Biochemist: The target is a core-binding (CB) domain-containing protein from Bacteroides: MTEIQQQLKELSGAETRKINSIYGSIDKFYATVYLIARNEHQCQNMSVPGAEQRLKTIRAYQGMIRFMLDELSLNGKDILEATASDYLEDFVNFREQDFGLTDEEFIAIIKRIG

The starting binder is a nanobody: EVKLVESGGGLVQPGGSLRLSCAASGFTISDSDLAWYRQTPGKQRDLVADITSDGSTNYGDSVKGRFTISRDNTKNTVYLQMNSLKPEDTAVYYCTAFPPVPGFPYFFHASWGQGTQVTVSS

Structure prediction before any mutation:
């Protein structure tokens, strides 16, 4: 866990309520950032159907998350980059023992958001 | 559990034909984009063909006019018809699905099959 991710664990009650109101929980927020990072990697490194439109949507979500984090004084750019890099590295080397979540578990969390 | 199972691969002479099938279970393919990729040893997986949920198709340059992707939503199956096969088409062929994540229609959890070997040998 990076030093920036530990700063997210030190959120105030107001910051936690903001994240919870948008994402439902801190865990769902992390799952959402991971999904975004995973899909970005896939769209950039394989010929995914509709990749251009998917990347536009990915960039929009990254921007919204960055804006929310910056409003919480959490340096949204650095947090998104570090979080995406950590999850991307874990995804590239993905094994259940290395990350703690399978793709199915991650998708189950995301499905509850929607 | 989401599963994709490819079949129909094998050994064929140049100029021959094969039809690959990919049966999906654990989800319905109707809302999913679907694709076939192929891979030779030591290389990245290359797109062969894709078909969107609305039926639009796209093909790799080396297979245009020879290969046809299709879907049968009632059988939950995607197909690749391969005609005029060449030795360069020898590869492991993978079926892939991109079902949307609920609430995030442009996001996906990609699913892969185990692959089926196609060998074109003169």
């Amino acid at each position: 866990m990076t030093e920036i991710q530990q700063q997210l664990k030190e959120l105030s009650g107001a910051e936690t309520r903001k994240i919870n109101s948008i994402y439902g929980s801190i865990d769902k927020f992390y799952a959402t950032v991971y999904l975004i990072a995973r899909n970005e990697h896939q769209c950039q490194n394989m010929s995914v159907p509709g990749a251009e439109q998917r990347l536009k949507t990915i960039r929009a979500y990254q921007g919204m998350i960055r804006f929310m984090l910056d409003e919480l004084s959490l340096n949204g750019k650095d947090i998104l980059e570090a979080t995406a890099s950590d999850y991307l590295e874990d995804f590239v080397n993905f094994r259940e023992q290395d990350f703690g979540l399978t793709d199915e578990e991650f998708i189950a969390i995301i499905k509850r958001i929607g | 559990e989401v599963k994709l199972v490819e079949s129909g691969g094998g050994l064929v002479q140049p100029g021959g034909s094969l039809r690959l099938s990919c049966a999906a279970s654990g989800f319905t393919i109707s809302d999913s984009d679907l694709a076939w990729y192929r891979q030779t040893p030591g290389k990245q997986r290359d797109l062969v063909a894709d078909i969107t949920s609305d039926g639009s198709t796209n093909y790799g340059d080396s297979v245009k006019g020879r290969f046809t992707i299709s879907r049968d939503n009632t059988k939950n199956t995607v197909y690749l018809q391969m005609n005029s096969l060449k030795p360069e088409d020898t590869a492991v062929y993978y079926c892939t699905a991109f079902p949307p994540v609920p609430g995030f229609p442009y996001f996906f959890h990609a699913s892969w099959g185990q692959g089926t070997q196609v060998t074109v040998s003169s």

Where do they meet?

Structural biologist: At a mostly helical site. Target Leu35, Ile36 and Tyr61 offer a hydrophobic surface, Asn39, Gln42 and Arg54 offer polar groups, and a loop runs from Met46 to Pro49. The nanobody approaches mainly with CDR3, its third binding loop. Numbering is sequential along each chain and follows no antibody scheme. All structures and binding effects here are computed, not measured.

Biochemist: What would you anticipate for binding with Asp50Val in the binder?

Structural biologist: A predicted decline. Asp50, in CDR2, rests against target Pro49. Valine might seem a natural partner for a proline ring, but the variant cannot be placed reliably on the target, so contacts offer no explanation. The starting design remains our baseline, the best so far.

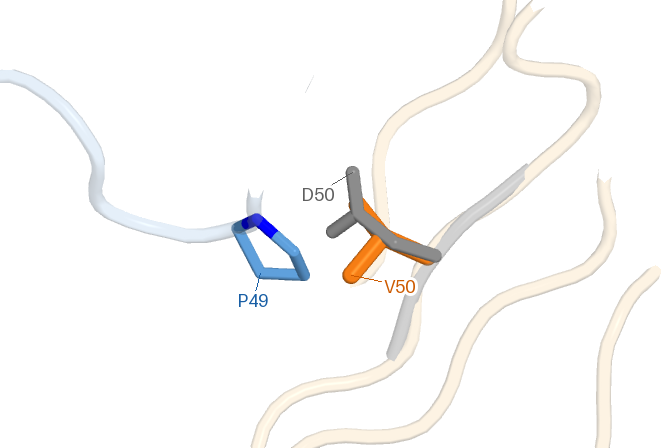
Asp50Val beside target Pro49, with the old side chain gray, the new one orange and target residues blue. Each close-up shows one of several predicted models, with close polar atoms joined by dashes; the text follows the consensus of the predictions, so the two can differ.

Biochemist: Is Pro102Lys expected to make the binder stickier?

Structural biologist: No, about equally sticky in the prediction. Pro102 in CDR3 lies against target Lys111, whereas the new lysine finds no lasting partner. That suggests the proline's contact contributes little. The baseline keeps proline.

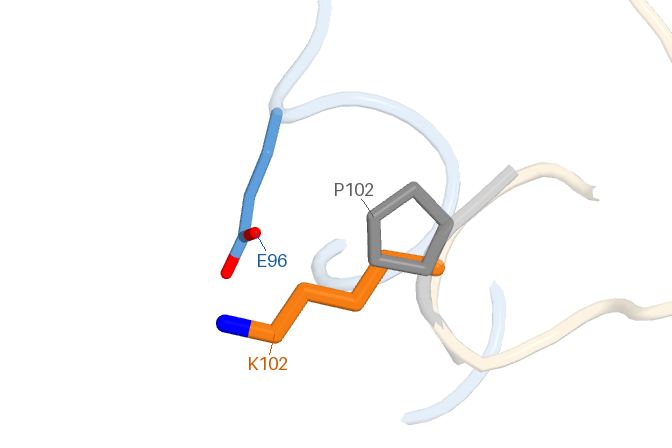
Pro102Lys, shown with target Glu96.

Biochemist: Do Phe107Leu and Ala110Thr together disrupt the modelled association?

Structural biologist: No, they are predicted to promote it greatly. Binder Phe107 lies against target Leu35, Ile36, Thr57, Ile58 and Tyr61; the smaller leucine keeps Leu35, Ile36 and Tyr61. Binder Ala110 only grazes target Gln42, while threonine hydrogen-bonds to it and adds backbone hydrogen bonds with target Asp103.

Elsewhere, binder Pro105 gains a backbone hydrogen bond to target Tyr61, although binder His109 loses its packing on target Asp103 and binder Glu1 approaches the like-charged target Glu104. New hydrogen bonds and an easier hydrophobic fit could both help, but neither substitution is tested alone. Both enter the baseline.

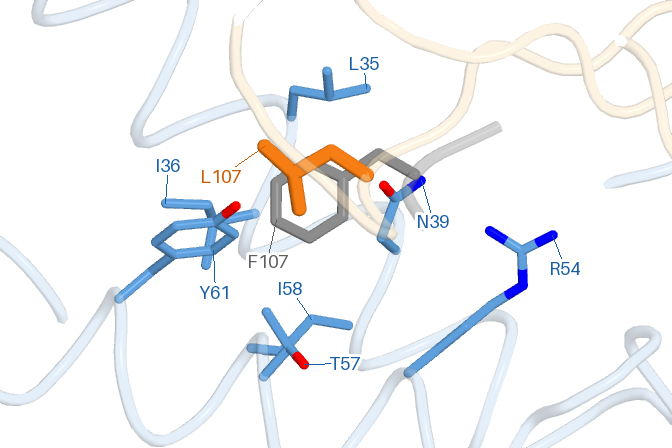
Phe107Leu among target Leu35, Ile36, Thr57, Ile58 and Tyr61.

Biochemist: Would Asp50Leu with Tyr106Leu be expected to render the binder less effective?

Structural biologist: Yes, far less effective, as modelled. Binder position 50 still touches target Pro49. Binder Tyr106, however, lies along target Gln53, Arg54 and Thr57, with a backbone hydrogen bond to Arg54, and its replacement instead meets target Asn39, Ile58, Phe106 and Ile110. The binder shifts, and its Asp33 loses a salt bridge to target Arg54. The new hydrophobic contacts apparently cannot make up for the old arrangement, though either substitution could be responsible. Neither is kept.

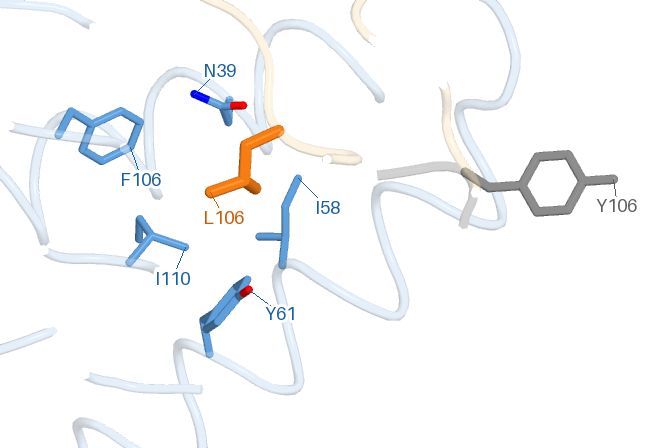
Tyr106Leu with target Asn39, Ile58, Tyr61, Phe106 and Ile110.

Biochemist: Is Phe98Tyr with Tyr106Gly an improvement or a regression over the baseline?

Structural biologist: Neither; predicted binding is on par. At binder position 98, tyrosine keeps phenylalanine's contacts with target Val48 and Pro49 but loses Met46. Glycine at binder position 106 gives up the ring's packing yet preserves the backbone hydrogen bond to target Arg54, which needs no side chain. The backbone may therefore matter more than the ring there, unless the substitutions offset each other. The baseline stands.

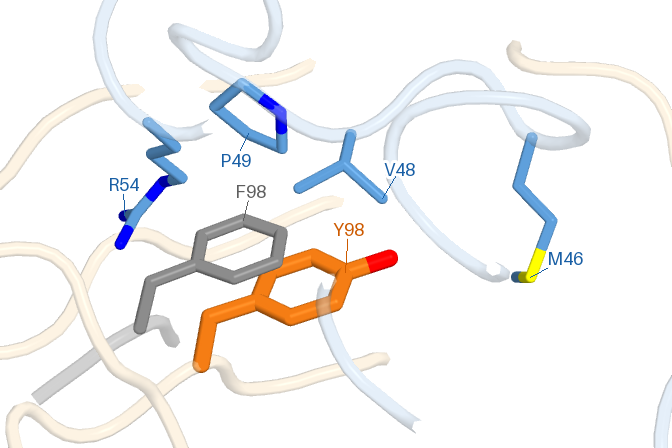
Phe98Tyr beside target Met46, Val48, Pro49 and Arg54.

Biochemist: What would you anticipate if Tyr106Gly came with His109Pro instead?

Structural biologist: A decline in computed binding. Binder Gly106 again holds its backbone bond to target Arg54. Binder His109 only brushes target Leu35, Asp103 and Phe106, and proline makes no consistent contact. The binder moves, and its Phe98 leaves target Met46. Proline restricts the backbone and lacks an amide hydrogen, so it may distort CDR3, but this pair doesn't isolate that effect. Both are dropped.

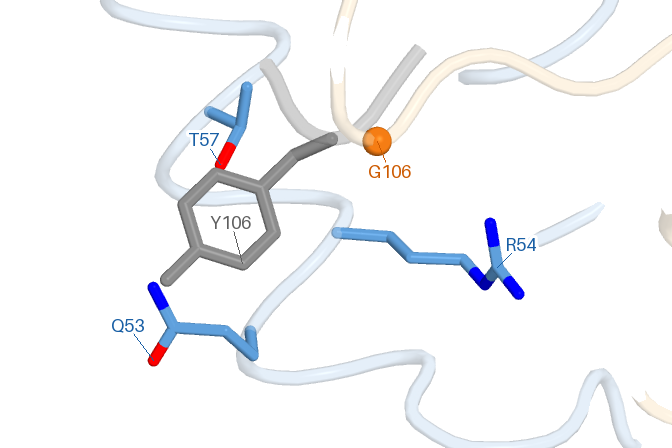
Tyr106Gly beside target Gln53, Arg54 and Thr57.

Biochemist: Do Phe98Ile and Phe104Met make the modelled binder stickier?

Structural biologist: No, it is predicted to be much less sticky. In the baseline, binder Phe98 covers target Met46, Val48 and Pro49, while binder Phe104 nestles against target Tyr23, Thr32 and Tyr61. The variant has no trustworthy pose to inspect. Both replacements are hydrophobic, so I suspect at least one position needs a broad, flat ring. Both phenylalanines stay.

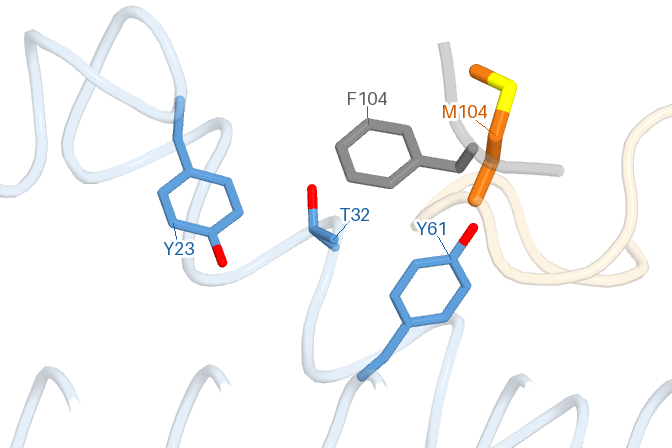
Phe104Met with target Tyr23, Thr32 and Tyr61.

Biochemist: Does His109Phe disrupt the predicted association?

Structural biologist: Yes, the computed association weakens. Histidine's glancing contacts give way to packing on target Asp103 and a backbone hydrogen bond to target Arg38. The binder also repositions and picks up contacts elsewhere, but its Phe98 loses target Met46 and its Phe104 loses target Thr32. The larger ring may gain local contact at the expense of the overall fit. Histidine stays.

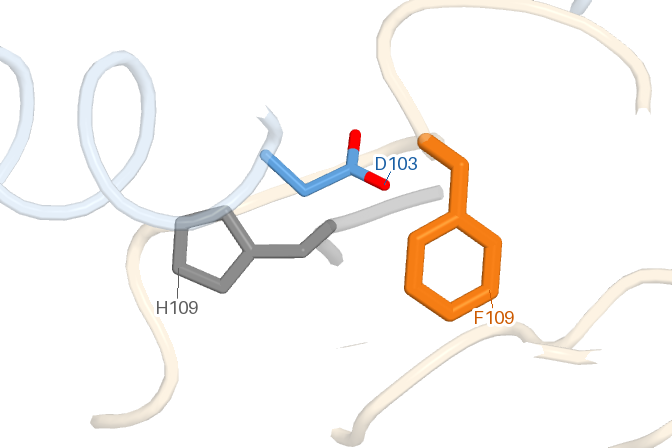
His109Phe beside target Asp103.

Biochemist: Are Leu107Gln and Phe108Ser expected to make the binder less effective?

Structural biologist: Yes, far less effective by prediction. Binder Leu107 sits on target Leu35, Ile36 and Tyr61. Binder Phe108 fits among target Asn39, Gln42, Cys43, Val48 and Arg54, with a backbone hydrogen bond to Asn39. No dependable arrangement emerges for the variant. Polar replacements probably strip away central hydrophobic packing, though their separate costs are unknown. Neither carries forward.

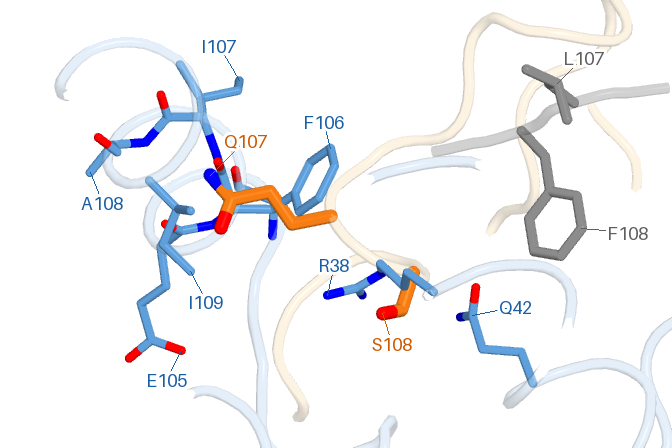
Leu107Gln and Phe108Ser, shown with target residues including Arg38, Gln42, Asp103 and Phe106.

Biochemist: For binding, is Asp50Trp an improvement or a regression?

Structural biologist: A large predicted regression. Tryptophan extends the aspartate's contact with target Pro49 to Val48, but the binder settles differently. Its Asp33 loses both target Pro49 and the salt bridge to target Arg54, and a new bridge from binder Arg45 to target Glu96 apparently doesn't compensate. Bulk may contribute, but the much smaller valine also fares worse, suggesting that aspartate's polarity or shape matters. Asp50 remains.

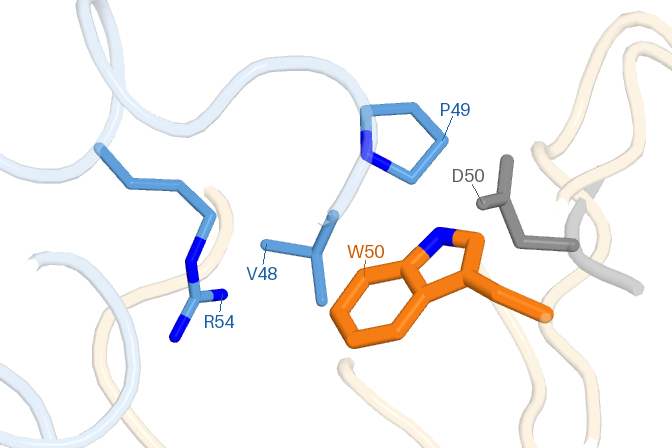
Asp50Trp beside target Val48, Pro49 and Arg54.

Biochemist: What outcome would you expect from Asp33Tyr with Ser111Thr?

Structural biologist: A steep decline in predicted binding. Asp33, in CDR1, touches target Pro49 and pairs with target Arg54, while binder Ser111 hydrogen-bonds to target Asp103. The variant's placement is too uncertain to give new contacts. Neutral tyrosine cannot make the salt bridge, a plausible cause, but the threonine may contribute too. The baseline is unchanged.

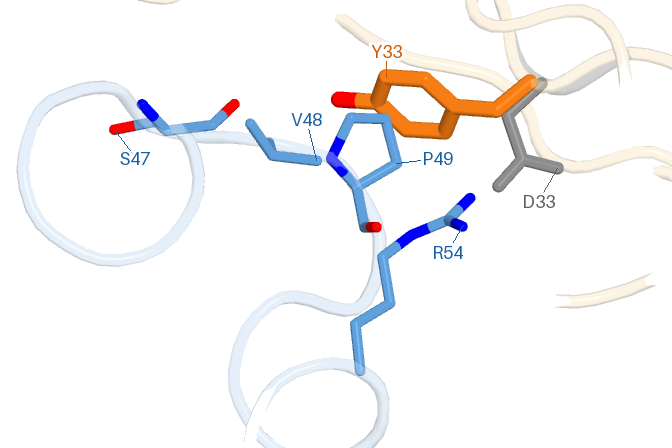
Asp33Tyr with target Ser47, Val48, Pro49 and Arg54.

Biochemist: Is Val101Glu predicted to make the binder stickier?

Structural biologist: Yes, much stickier, as computed. Val101 in CDR3 hardly reaches target Leu35, whereas glutamate packs against it. Binder His109 now does too, although binder Phe98 loses target Met46. Glutamate's methylene groups may supply the reach while its charged tip stays hydrated. No new salt bridge appears, and the contacts only partly explain so large a gain. Glu101 joins the baseline.

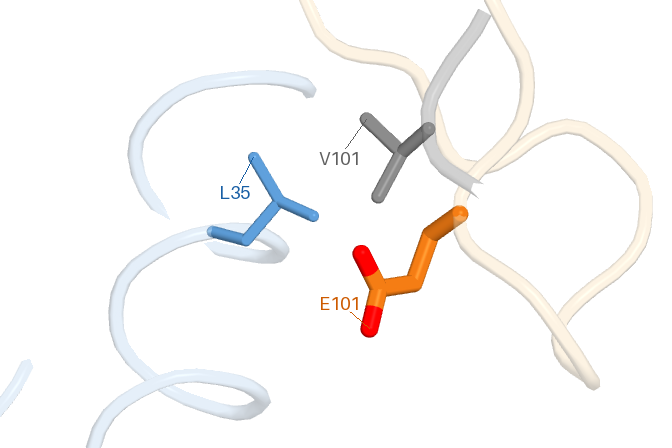
Val101Glu beside target Leu35.

Biochemist: On this baseline, do Phe98Ile and Phe104Met disrupt the modelled association?

Structural biologist: Yes, severe disruption is predicted again. Here binder Phe98 contacts target Val48 and Pro49, and binder Phe104 still meets target Tyr23, Thr32 and Tyr61. Without the two rings, the binder again finds no convincing position. Its Glu101 does not appear to make up for them, so the pair is rejected.

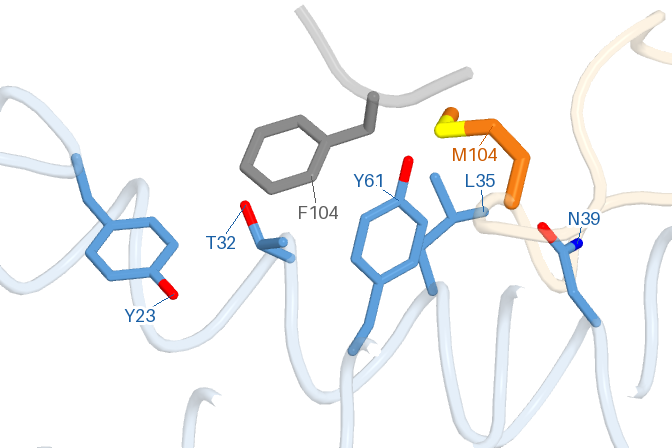
Phe104Met among target Tyr23, Thr32, Leu35, Asn39 and Tyr61.

Biochemist: Would you expect Phe104Leu with Thr110Ser to render the binder less effective?

Structural biologist: Yes, predicted binding is far poorer. Binder Leu104 merely skims target Thr57 and Tyr61, giving up the ring's packing on target Tyr23, Thr32 and Tyr61. At binder position 110, the hydrogen bond to target Gln42 is replaced by a backbone bond to target Arg38, and the whole binder shifts. Both substitutions look conservative, so exact shape may matter at either position or both. Neither is retained.

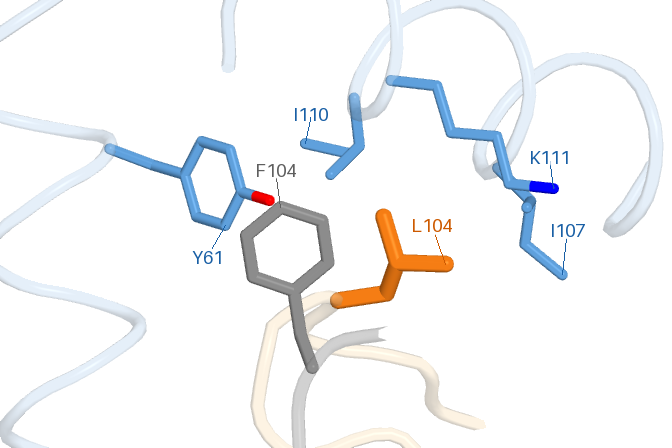
Phe104Leu with target Tyr61, Ile107, Ile110 and Lys111.

Biochemist: Is Glu101Phe an improvement or a regression over the baseline?

Structural biologist: A large regression in modelled binding. Phenylalanine rests on target Leu35 as glutamate does, but binder His109 loses its own contact with that leucine. This small difference hardly explains the result. Since valine and phenylalanine both trail glutamate, hydrophobicity alone seems insufficient here. The binder keeps Glu101.

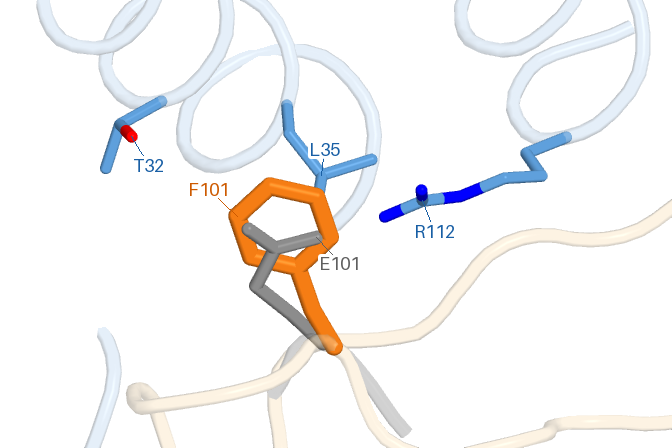
Glu101Phe with target Thr32, Leu35 and Arg112.

Biochemist: What would you anticipate from Phe98Tyr with Glu101Asp?

Structural biologist: A sharp predicted decline. Binder Tyr98 keeps target Val48 and Pro49 and adds Arg54, while binder Asp101 leaves target Leu35 and only grazes Arg54. As the binder moves, its Phe104 trades target Tyr23 and Thr32 for Ile110, and its Pro105 loses the backbone bond to target Tyr61. Aspartate has glutamate's charge but is one methylene shorter, so lost reach is plausible, though the tyrosine cannot be excluded. Neither is adopted.

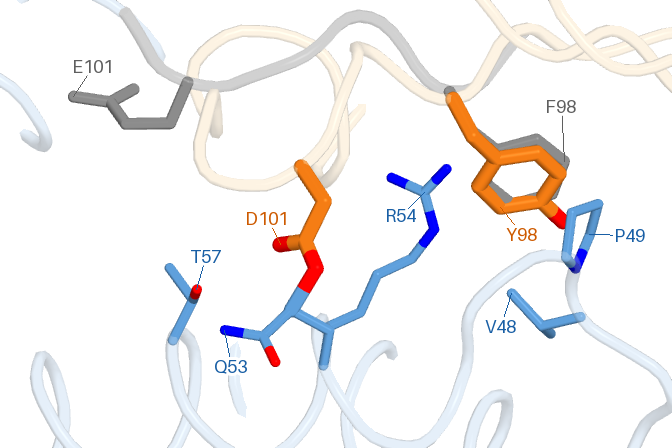
Phe98Tyr and Glu101Asp with target Val48, Pro49, Gln53, Arg54 and Thr57.

Biochemist: Which design ranks best overall?

Structural biologist: The one carrying Val101Glu, Phe107Leu and Ala110Thr. It has a confidently modelled interface and is predicted to bind far better than the start: EVKLVESGGGLVQPGGSLRLSCAASGFTISDSDLAWYRQTPGKQRDLVADITSDGSTNYGDSVKGRFTISRDNTKNTVYLQMNSLKPEDTAVYYCTAFPPEPGFPYLFHTSWGQGTQVTVSS

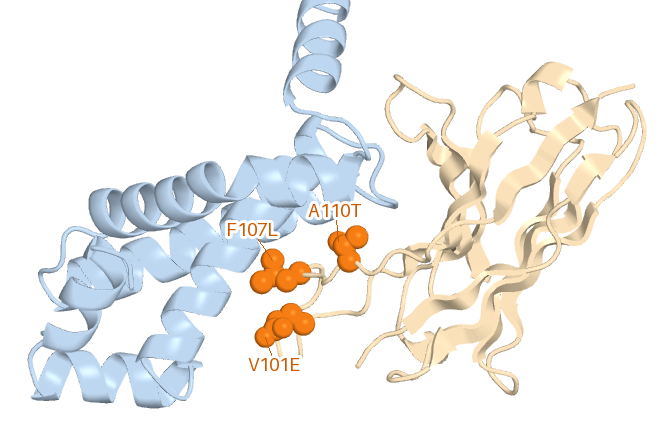
The final complex, with the target pale blue, the binder pale orange and the side chains that differ from the start as orange spheres.

Biochemist: So what does this target want from a binder?

Structural biologist: The predictions favor a CDR3 with well-fitted hydrophobic side chains: an aromatic ring at 98 against target Val48 and Pro49, phenylalanine at 104 against target Tyr23, Thr32 and Tyr61, leucine at 107 on target Leu35 and Ile36, and phenylalanine at 108 beside target Asn39 and Cys43.

Around these, they favor particular polar residues on the binder: Asp33 to pair with target Arg54, Asp50 beside target Pro49, Glu101 reaching target Leu35, and Thr110 bonding to target Gln42. Binder positions 105, 106 and 108 supply backbone hydrogen bonds, while the side chain at 102, and possibly 106, seems more forgiving.

They argue against hydrophobic replacements at binder positions 50 and 101, phenylalanine and perhaps proline at 109, removing both rings at 98 and 104, and making 107 and 108 polar together. Extra contacts also deserve caution when they come with a shift that pulls the binder off its established partners.